Side-chain changes in a minibinder designed against MraZ

The target was the transcriptional regulator MraZ from Algimonas.

Target sequence: MFLSTSTNTIDAKGRTSVPSAFRDTVGDDAAIFVWPSMRGEFLEGGGKALMESIQCEIFDRVSDGSLSPEQAEAQQVMLLGEARRLGYDKTGRFVLPEAFRDHAALTDAATFVGLGNRFQIWNPAAHENRKAEMRERVKNTPLVMGIVRPS

Starting minibinder: SEREERKARLEEILRIFEQFLEEASPETKEKVRKLAQDPEFKKAVEEMKKGKKVNIRERFGLTEEDLKGVAALFAVGQLKIELAKL

Predicted starting complex, target first:
Amino acid sequence: MFLSTSTNTIDAKGRTSVPSAFRDTVGDDAAIFVWPSMRGEFLEGGGKALMESIQCEIFDRVSDGSLSPEQAEAQQVMLLGEARRLGYDKTGRFVLPEAFRDHAALTDAATFVGLGNRFQIWNPAAHENRKAEMRERVKNTPLVMGIVRPS
Amino acid sequence: SEREERKARLEEILRIFEQFLEEASPETKEKVRKLAQDPEFKKAVEEMKKGKKVNIRERFGLTEEDLKGVAALFAVGQLKIELAKL
């Protein structure tokens, strides 16, 4: 499980570190799979197991109607075409591609957010703003779920 | 070159799905093979592409591994098409 939130620096060459807790989850593969999110200015990622399962997650959501066929095709094209395997060294160091840093507005630090079977990589200030926005939605709408409707 | 770099990236992703298919149980391999040739499965997928709700897990008796295998087969097909363009 990818758990916890941590912030690591990014050096001038775009190198940063995979958190040690995430490296424990990845194990011997010593690589993460990362792609630019279609839902905002952040990166999405996981281990090899996520890559194996994510296509069937898309099928399930189309099957139950929670994801349109057009949205599913867009997600599949983006994932298969944009995902990068990023190998890291014994201390967790890897180069985060410039295109990914640009997408997520990363400069000198990145916040890694564990979400169970996957994680996200955020600009630290943007992540704090996102947390504040989600807290306001919960306060204003005491619902079991806060679903964002596709438009 | 950028073409060689893109090729290498797509091949890394392709290997993930090919490895899943190679390591799948004999039962899943046979199920995926049969589904790939099944006209009723092809119809169900086309219905899904048109926005109809189709519970393919229940209709075709798919385990979790079976569905991952079908999805991997489709991903391999898409990736090979992209690789052929390079």

All structures and outcomes described here were computed, and experiments might show different effects on binding.

Trial 1 took the starting design as the reference and placed aspartate at Lys50, tyrosine at Arg57 and isoleucine at Leu79. Lys50 had grazed the target's Pro69, Arg57 had formed a salt bridge with its Asp60, and Leu79 had rested on its Leu80. The predicted verdict on binding was much worse. No reliable pose emerged, perhaps partly because tyrosine cannot replace the charge pairing.

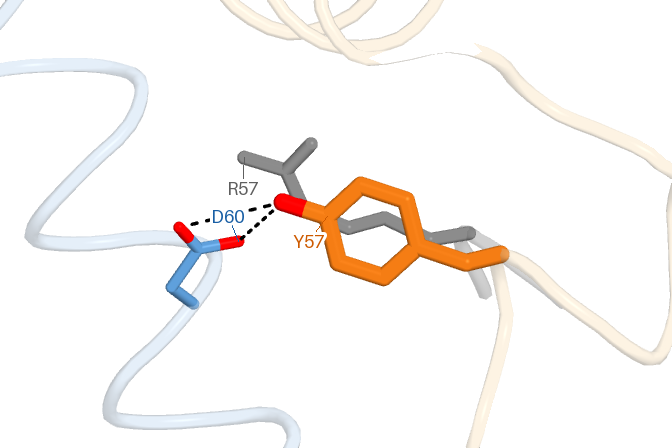
Tyrosine in place of binder Arg57 near target Asp60, with old side chains gray, new ones orange and target residues blue. Dashes in these pictures mark polar contacts in a single prediction; only those that persist from model to model count as bonds in the text.

Trial 2 combined tyrosine in place of both Phe17 and Arg57 with valine in place of Gly51, a loop residue skimming the target's Pro69. Phe17, in the first helix, had packed against target Met51, Gln55 and Leu80. The modelled interaction suffered greatly. Placement was uncertain; the salt bridge was again forfeited, and an added hydroxyl may have been awkward in a largely nonpolar site.

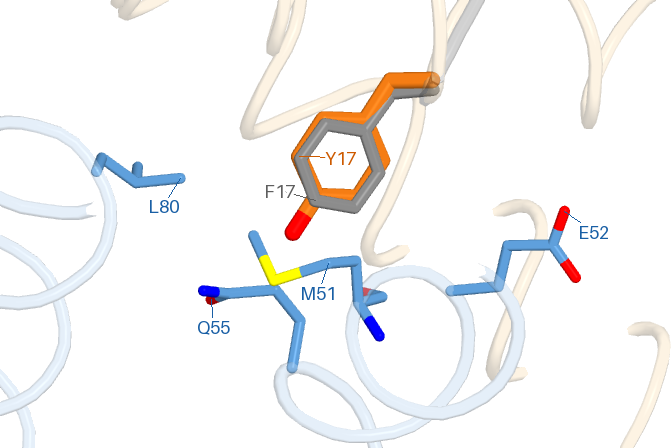
Tyrosine in place of binder Phe17, overlaid on the earlier pose, with target Met51, Glu52, Gln55 and Leu80.

Trial 3 introduced lysine in place of Phe17 and tyrosine in place of both Arg57 and Phe20, which had lain against the target's Glu52. Predicted affinity fell sharply. The complex was poorly defined, and burying a charge between target Met51 and Leu80 was one plausible cost.

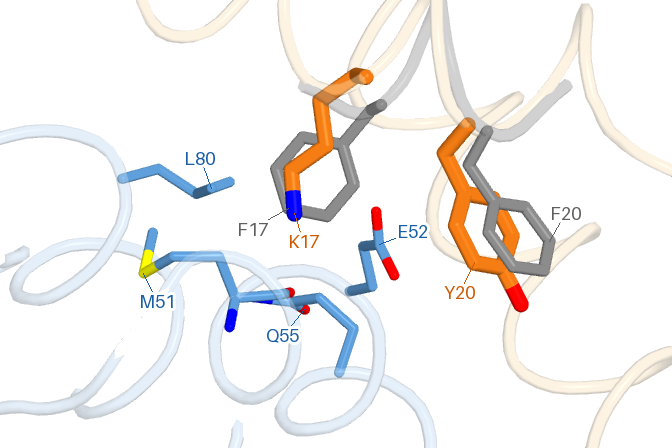
Lysine and tyrosine in place of binder Phe17 and Phe20, overlaid on the earlier pose, with target Met51, Glu52, Gln55 and Leu80.

Trial 4 put isoleucine in place of Arg6 and Leu67, and tyrosine in place of Met48. On the target, Arg6 had brushed Gly81, Leu67 had touched Cys56, and Met48 had covered Phe59, Val62 and Ser63. This amounted to a major downgrade in predicted binding. No dependable arrangement was found; a rigid ring may have fitted less readily than flexible methionine.

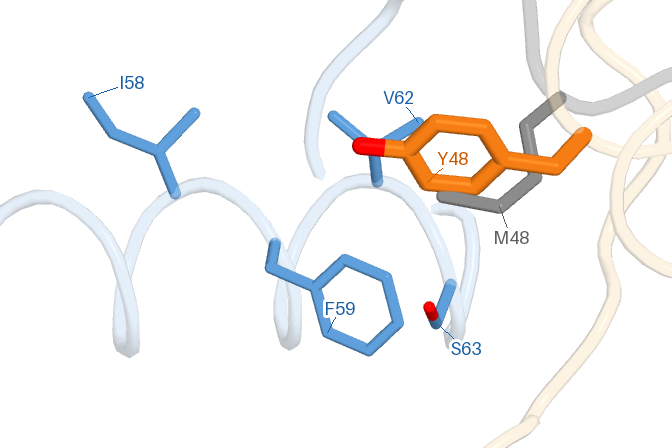
Tyrosine in place of binder Met48, with target Phe59, Val62 and Ser63.

Trial 5 placed serine at Phe17, glycine at Leu67 and threonine at Phe74, which had leaned on the target's Phe59. The computed verdict was far weaker binding. The binder had no convincing position, probably because so much hydrophobic surface was removed together.

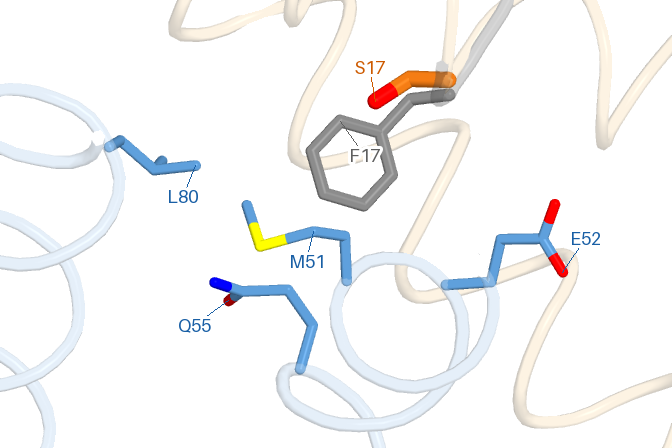
Serine in place of binder Phe17, overlaid on the earlier pose, with target Met51, Gln55 and Leu80.

Trial 6 used methionine in place of Arg6 and leucine in place of Phe17 and Ala75, both of which had contacted the target's Leu80. The predicted interaction suffered heavily. Docking was unresolved, but leucine might have underfilled the space left by the ring while crowding that of the alanine.

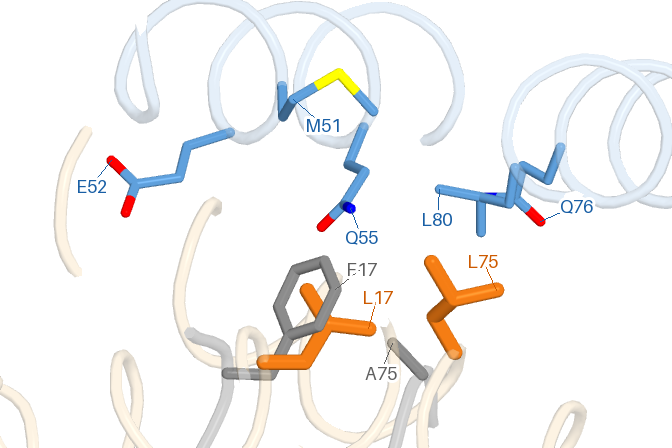
Leucine in place of binder Phe17 and Ala75, with target Met51, Gln55, Gln76 and Leu80.

Trial 7 introduced arginine in place of Lys53, which had adjoined target Asp64 and Gly65, and tryptophan in place of Lys68, which had lain on target Ser53 and Cys56. Expected affinity dropped steeply. No trustworthy pose resulted. Since arginine preserved the charge, the bulky tryptophan was the likelier culprit.

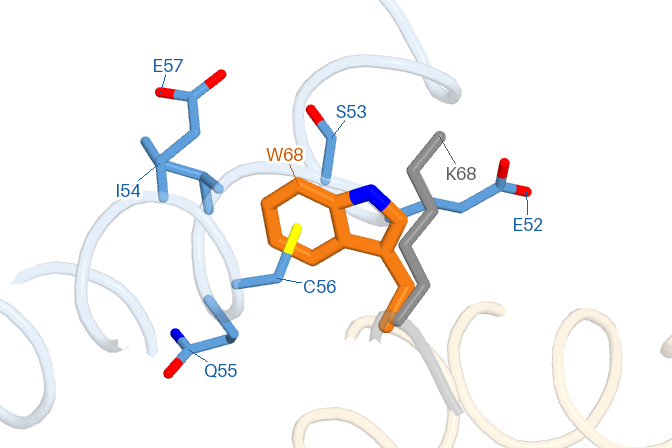
Tryptophan in place of binder Lys68, overlaid on the earlier pose, with target Glu52, Ser53 and Cys56.

Trial 8 placed tyrosine at Leu10, alanine at Ile13 and valine at Lys49. Ile13 had packed on the target's Phe33 and Met51, whereas Leu10 had only grazed its Leu80 and Gly81, and Lys49 its Pro69. The set was a downgrade in modelled binding. The pose was doubtful, and alanine may have been too short to reach the hydrophobic patch.

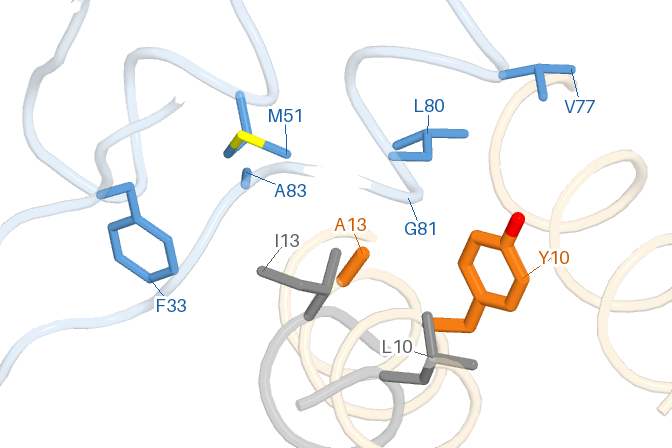
Tyrosine and alanine in place of binder Leu10 and Ile13, with target Phe33, Met51, Leu80 and Gly81.

Trial 9 put lysine in place of Arg9, methionine in place of Ile16 and serine in place of Arg57. Arg9 had sat against the target's like-charged Arg84, and Ile16 against its Phe33 and Lys48. The prediction was for much poorer binding. The interface could not be established; lysine would have kept the repulsion while serine gave up the salt bridge.

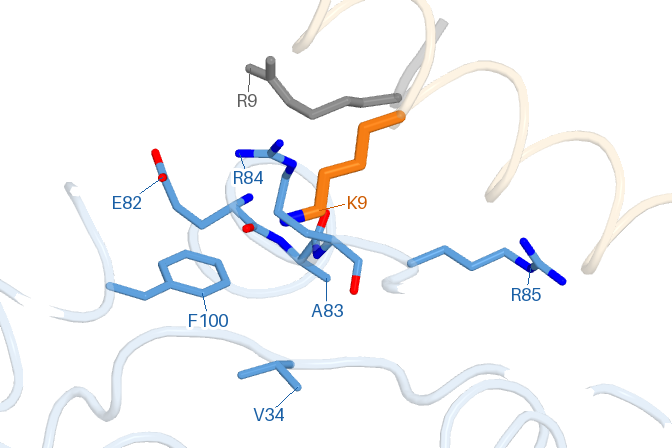
Lysine in place of binder Arg9, overlaid on the earlier pose, with target Glu82, Arg84 and Arg85.

Trial 10 tested arginine in place of Lys50, at the fringe of the target's Pro69, and alanine in place of Lys52, which had no persistent target contact. The computed interaction was essentially unaffected, and the reference was retained. Arg50 still only skimmed Pro69 and Ala52 made no lasting contact, suggesting that both positions were peripheral.

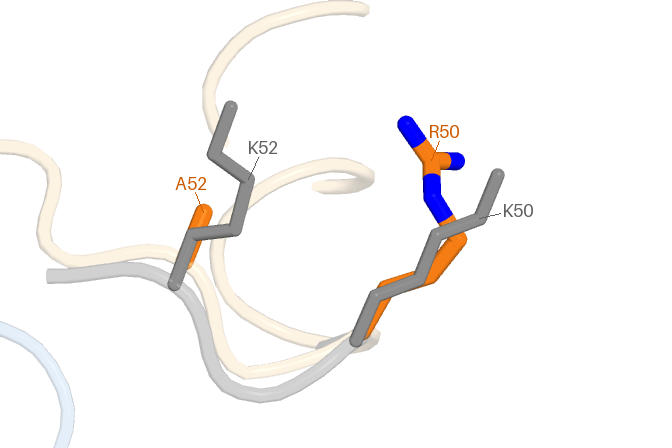
Arginine and alanine in place of binder Lys50 and Lys52, with no target residue near enough to draw.

Trial 11 introduced leucine in place of Ile13 and methionine in place of Ile16, the pair flanking the target's Phe33. Predicted affinity declined. No secure pose was obtained, and since both mutations stayed hydrophobic, shape may have mattered as much as chemistry.

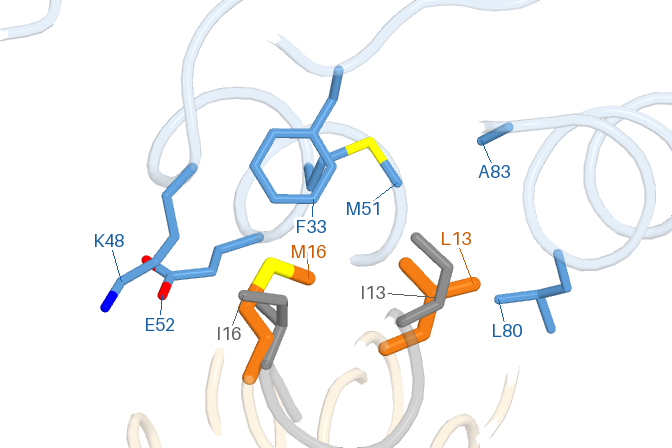
Leucine and methionine in place of binder Ile13 and Ile16, with target Phe33, Lys48 and Met51.

Trial 12 placed lysine at Glu12, valine at Gln19 and serine at Lys49. Glu12 had contacted the target's Arg85, and Gln19 had hydrogen-bonded to its Lys48. Together they were a severe downgrade in expected binding. The geometry was uncertain, but lysine would have brought positive charge toward an arginine, and valine's side chain cannot hydrogen-bond.

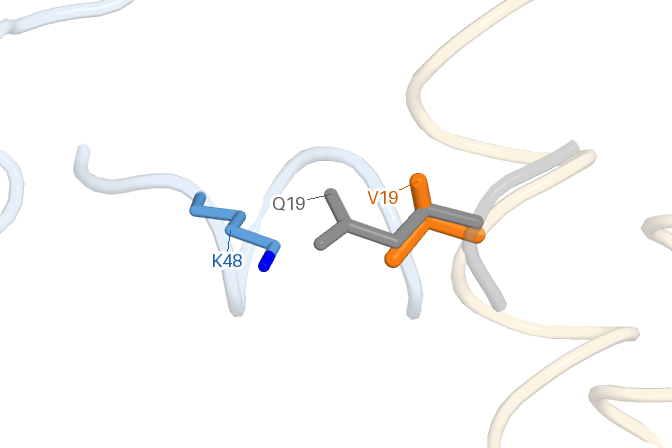
Valine in place of binder Gln19, with target Lys48.

Trial 13 paired tyrosine in place of Phe20, beside target Glu52, with serine in place of Ala75, beside target Leu80. The modelled verdict was much weaker binding. No credible complex formed. Each mutation added only a hydroxyl, which could have been costly to bury without a partner.

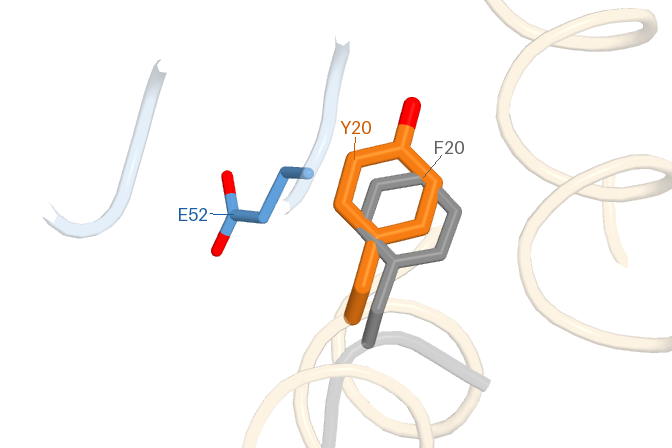
Tyrosine in place of binder Phe20, with target Glu52.

Trial 14 put glutamine in place of Phe17, on the target's Met51, Gln55 and Leu80, along with arginine at Lys50 and leucine at Gly51, near its Pro69. The predicted interaction suffered badly, leaving the pose undetermined. Arg50 had been tolerated in trial 10, so suspicion fell on the lost ring or the lost glycine flexibility.

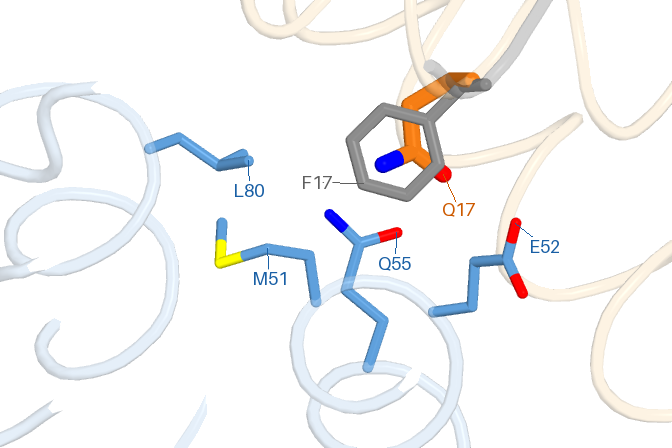
Glutamine in place of binder Phe17, with target Met51, Gln55 and Leu80.

Trial 15 returned to the pair on the target's Phe33, with proline in place of Ile13 and valine in place of Ile16. Computed affinity decreased. The binder could not be placed reliably; proline probably disturbed the first helix, and valine offered less reach.

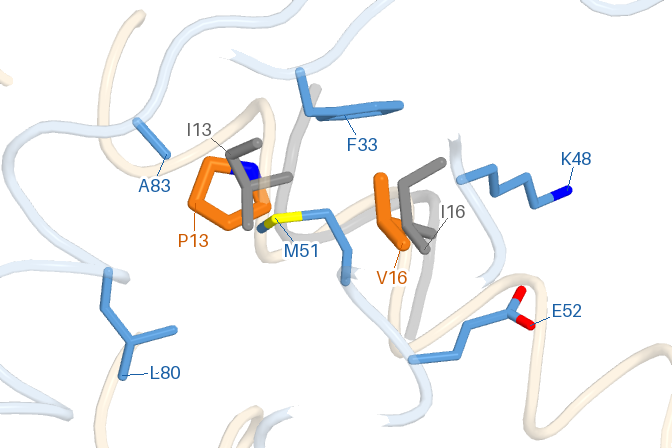
Proline and valine in place of binder Ile13 and Ile16, with target Phe33, Lys48 and Met51.

Trial 16 used leucine in place of both Ile16, on target Phe33 and Lys48, and Phe20, on target Glu52. This was a large upgrade in predicted binding, and the variant became the reference. Both leucines kept the old contacts, and Leu16 also reached target Met51. Binder Ile13 shifted from Met51 to the target's Leu80, and binder Glu23 gained a salt bridge with target Lys48. The backbone hydrogen bond to target Ser63 passed from binder Val54 to Asn55. The leucines may have seated the first helix better, although their contributions could not be separated.

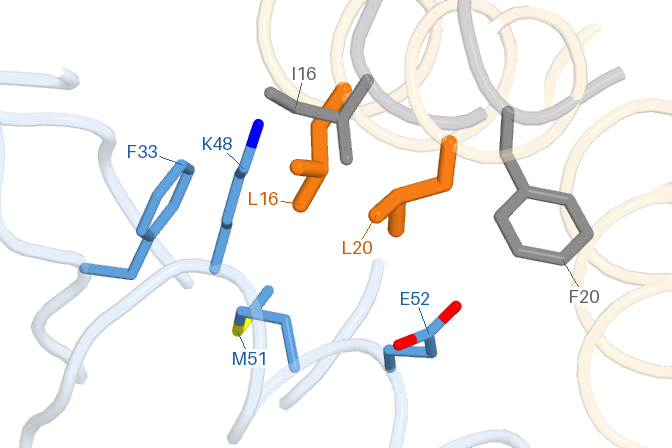
Leucine in place of binder Ile16 and Phe20, with target Phe33, Lys48, Met51 and Glu52.

Trial 17 modified this reference with valine in place of Arg9 and Lys49, near target Arg84 and Pro69 respectively, and tryptophan in place of Phe17, on target Met51, Gln55 and Leu80. The predicted verdict was far worse binding. No clear pose remained, and the larger ring may have overfilled its site.

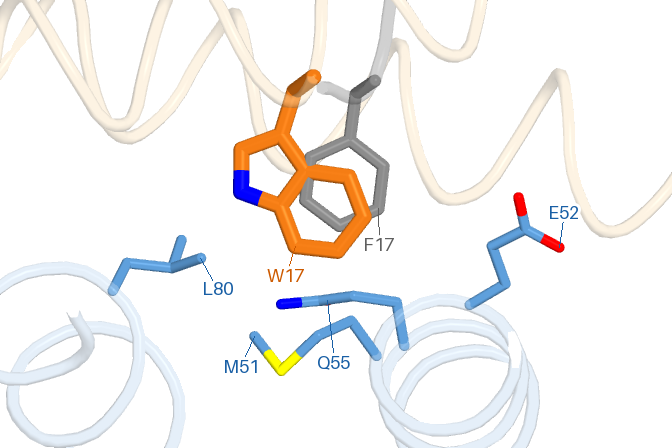
Tryptophan in place of binder Phe17, with target Met51, Gln55 and Leu80.

Trial 18 placed threonine at Glu12, lysine at Leu20 and isoleucine at Leu67. On the target, Glu12 had brushed Arg84 and Arg85, Leu20 had touched Glu52, and Leu67 had spanned Cys56, Phe59 and Asp60. The modelled interaction suffered greatly. Thr12 packed on Arg85 and Lys20 formed a salt bridge with Glu52, but Ile67 lost Asp60, and binder Glu23 and Asn55 lost their bonds to target Lys48 and Ser63. The new ion pair apparently failed to offset these losses.

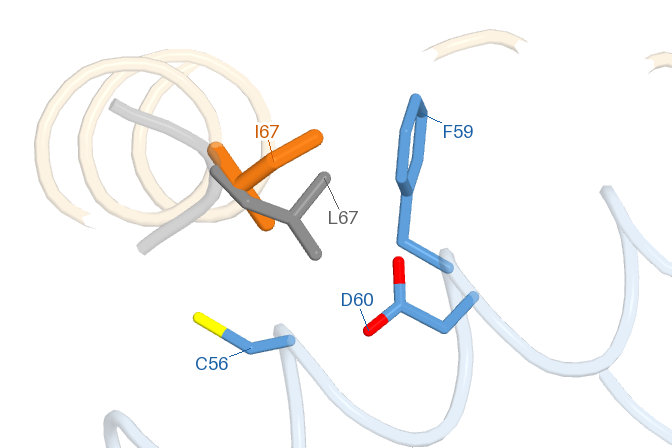
Isoleucine in place of binder Leu67, with target Cys56, Phe59 and Asp60.

Trial 19 introduced methionine in place of Ile13, glutamine in place of Phe74 and isoleucine in place of Leu79. Ile13 had packed on target Phe33, Leu80 and Ala83, Phe74 on target Phe59, and Leu79 on target Leu80. Predicted affinity improved, and the variant became the reference. Met13 and Ile79 kept the same partners, while Gln74 exchanged ring packing for a hydrogen bond to target Gln76. Binder Arg9 and Leu10 settled against target Gly81, although binder Asn55 lost its bonds to target Ser63. The new hydrogen bond and methionine's flexibility may both have helped. Ile79 had also appeared in trial 1, so its effect remained unclear.

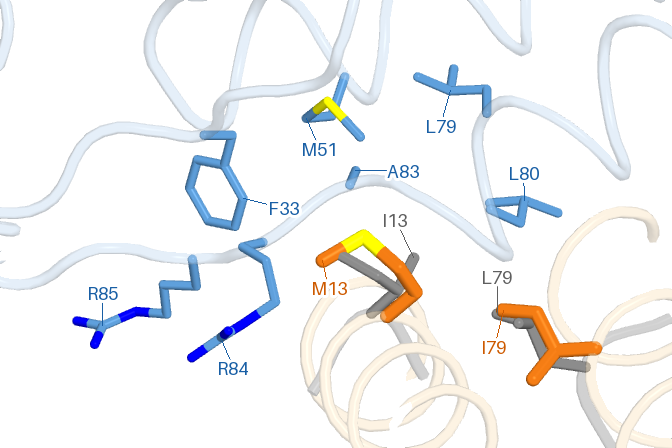
Methionine and isoleucine in place of binder Ile13 and Leu79, with target Phe33, Met51, Leu80 and Ala83.

The best design carried Leu16 and Leu20 from trial 16 and Met13, Gln74 and Ile79 from trial 19. It had a confidently modelled interface and was predicted to bind far better than the starting design.

Final sequence: SEREERKARLEEMLRLFEQLLEEASPETKEKVRKLAQDPEFKKAVEEMKKGKKVNIRERFGLTEEDLKGVAALQAVGQIKIELAKL

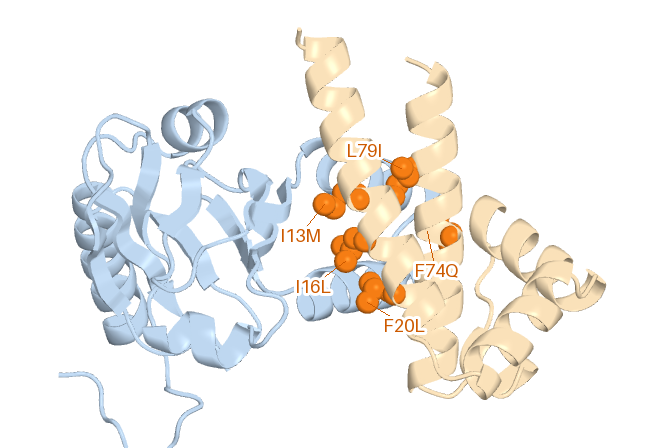
The final complex, with the target pale blue, the binder pale orange and side chains differing from the start as orange spheres.

The predictions favored a closely fitted nonpolar face on the binder's first helix: Met13, Leu16 and Phe17 over the target's Phe33, Met51 and Leu80, with Leu20 against its Glu52. Every replacement of Phe17 accompanied a large predicted loss, though always alongside other mutations. A second patch, around target Cys56 and Phe59, was best served by the binder's flexible Met48 and aliphatic Leu67, with small alanines at 71 and 75 nearby.

Around these patches, the favored design matched charges, pairing binder Arg57, Glu23 and Glu12 with target Asp60, Lys48 and Arg84, respectively, and offered Gln74 to target Gln76. Within the limits of combined mutations, the predictions argued against removing Arg57, shortening binder positions 13 and 16, adding bulky rings at 48 or 68, and placing hydroxyl-bearing or charged side chains on the nonpolar face.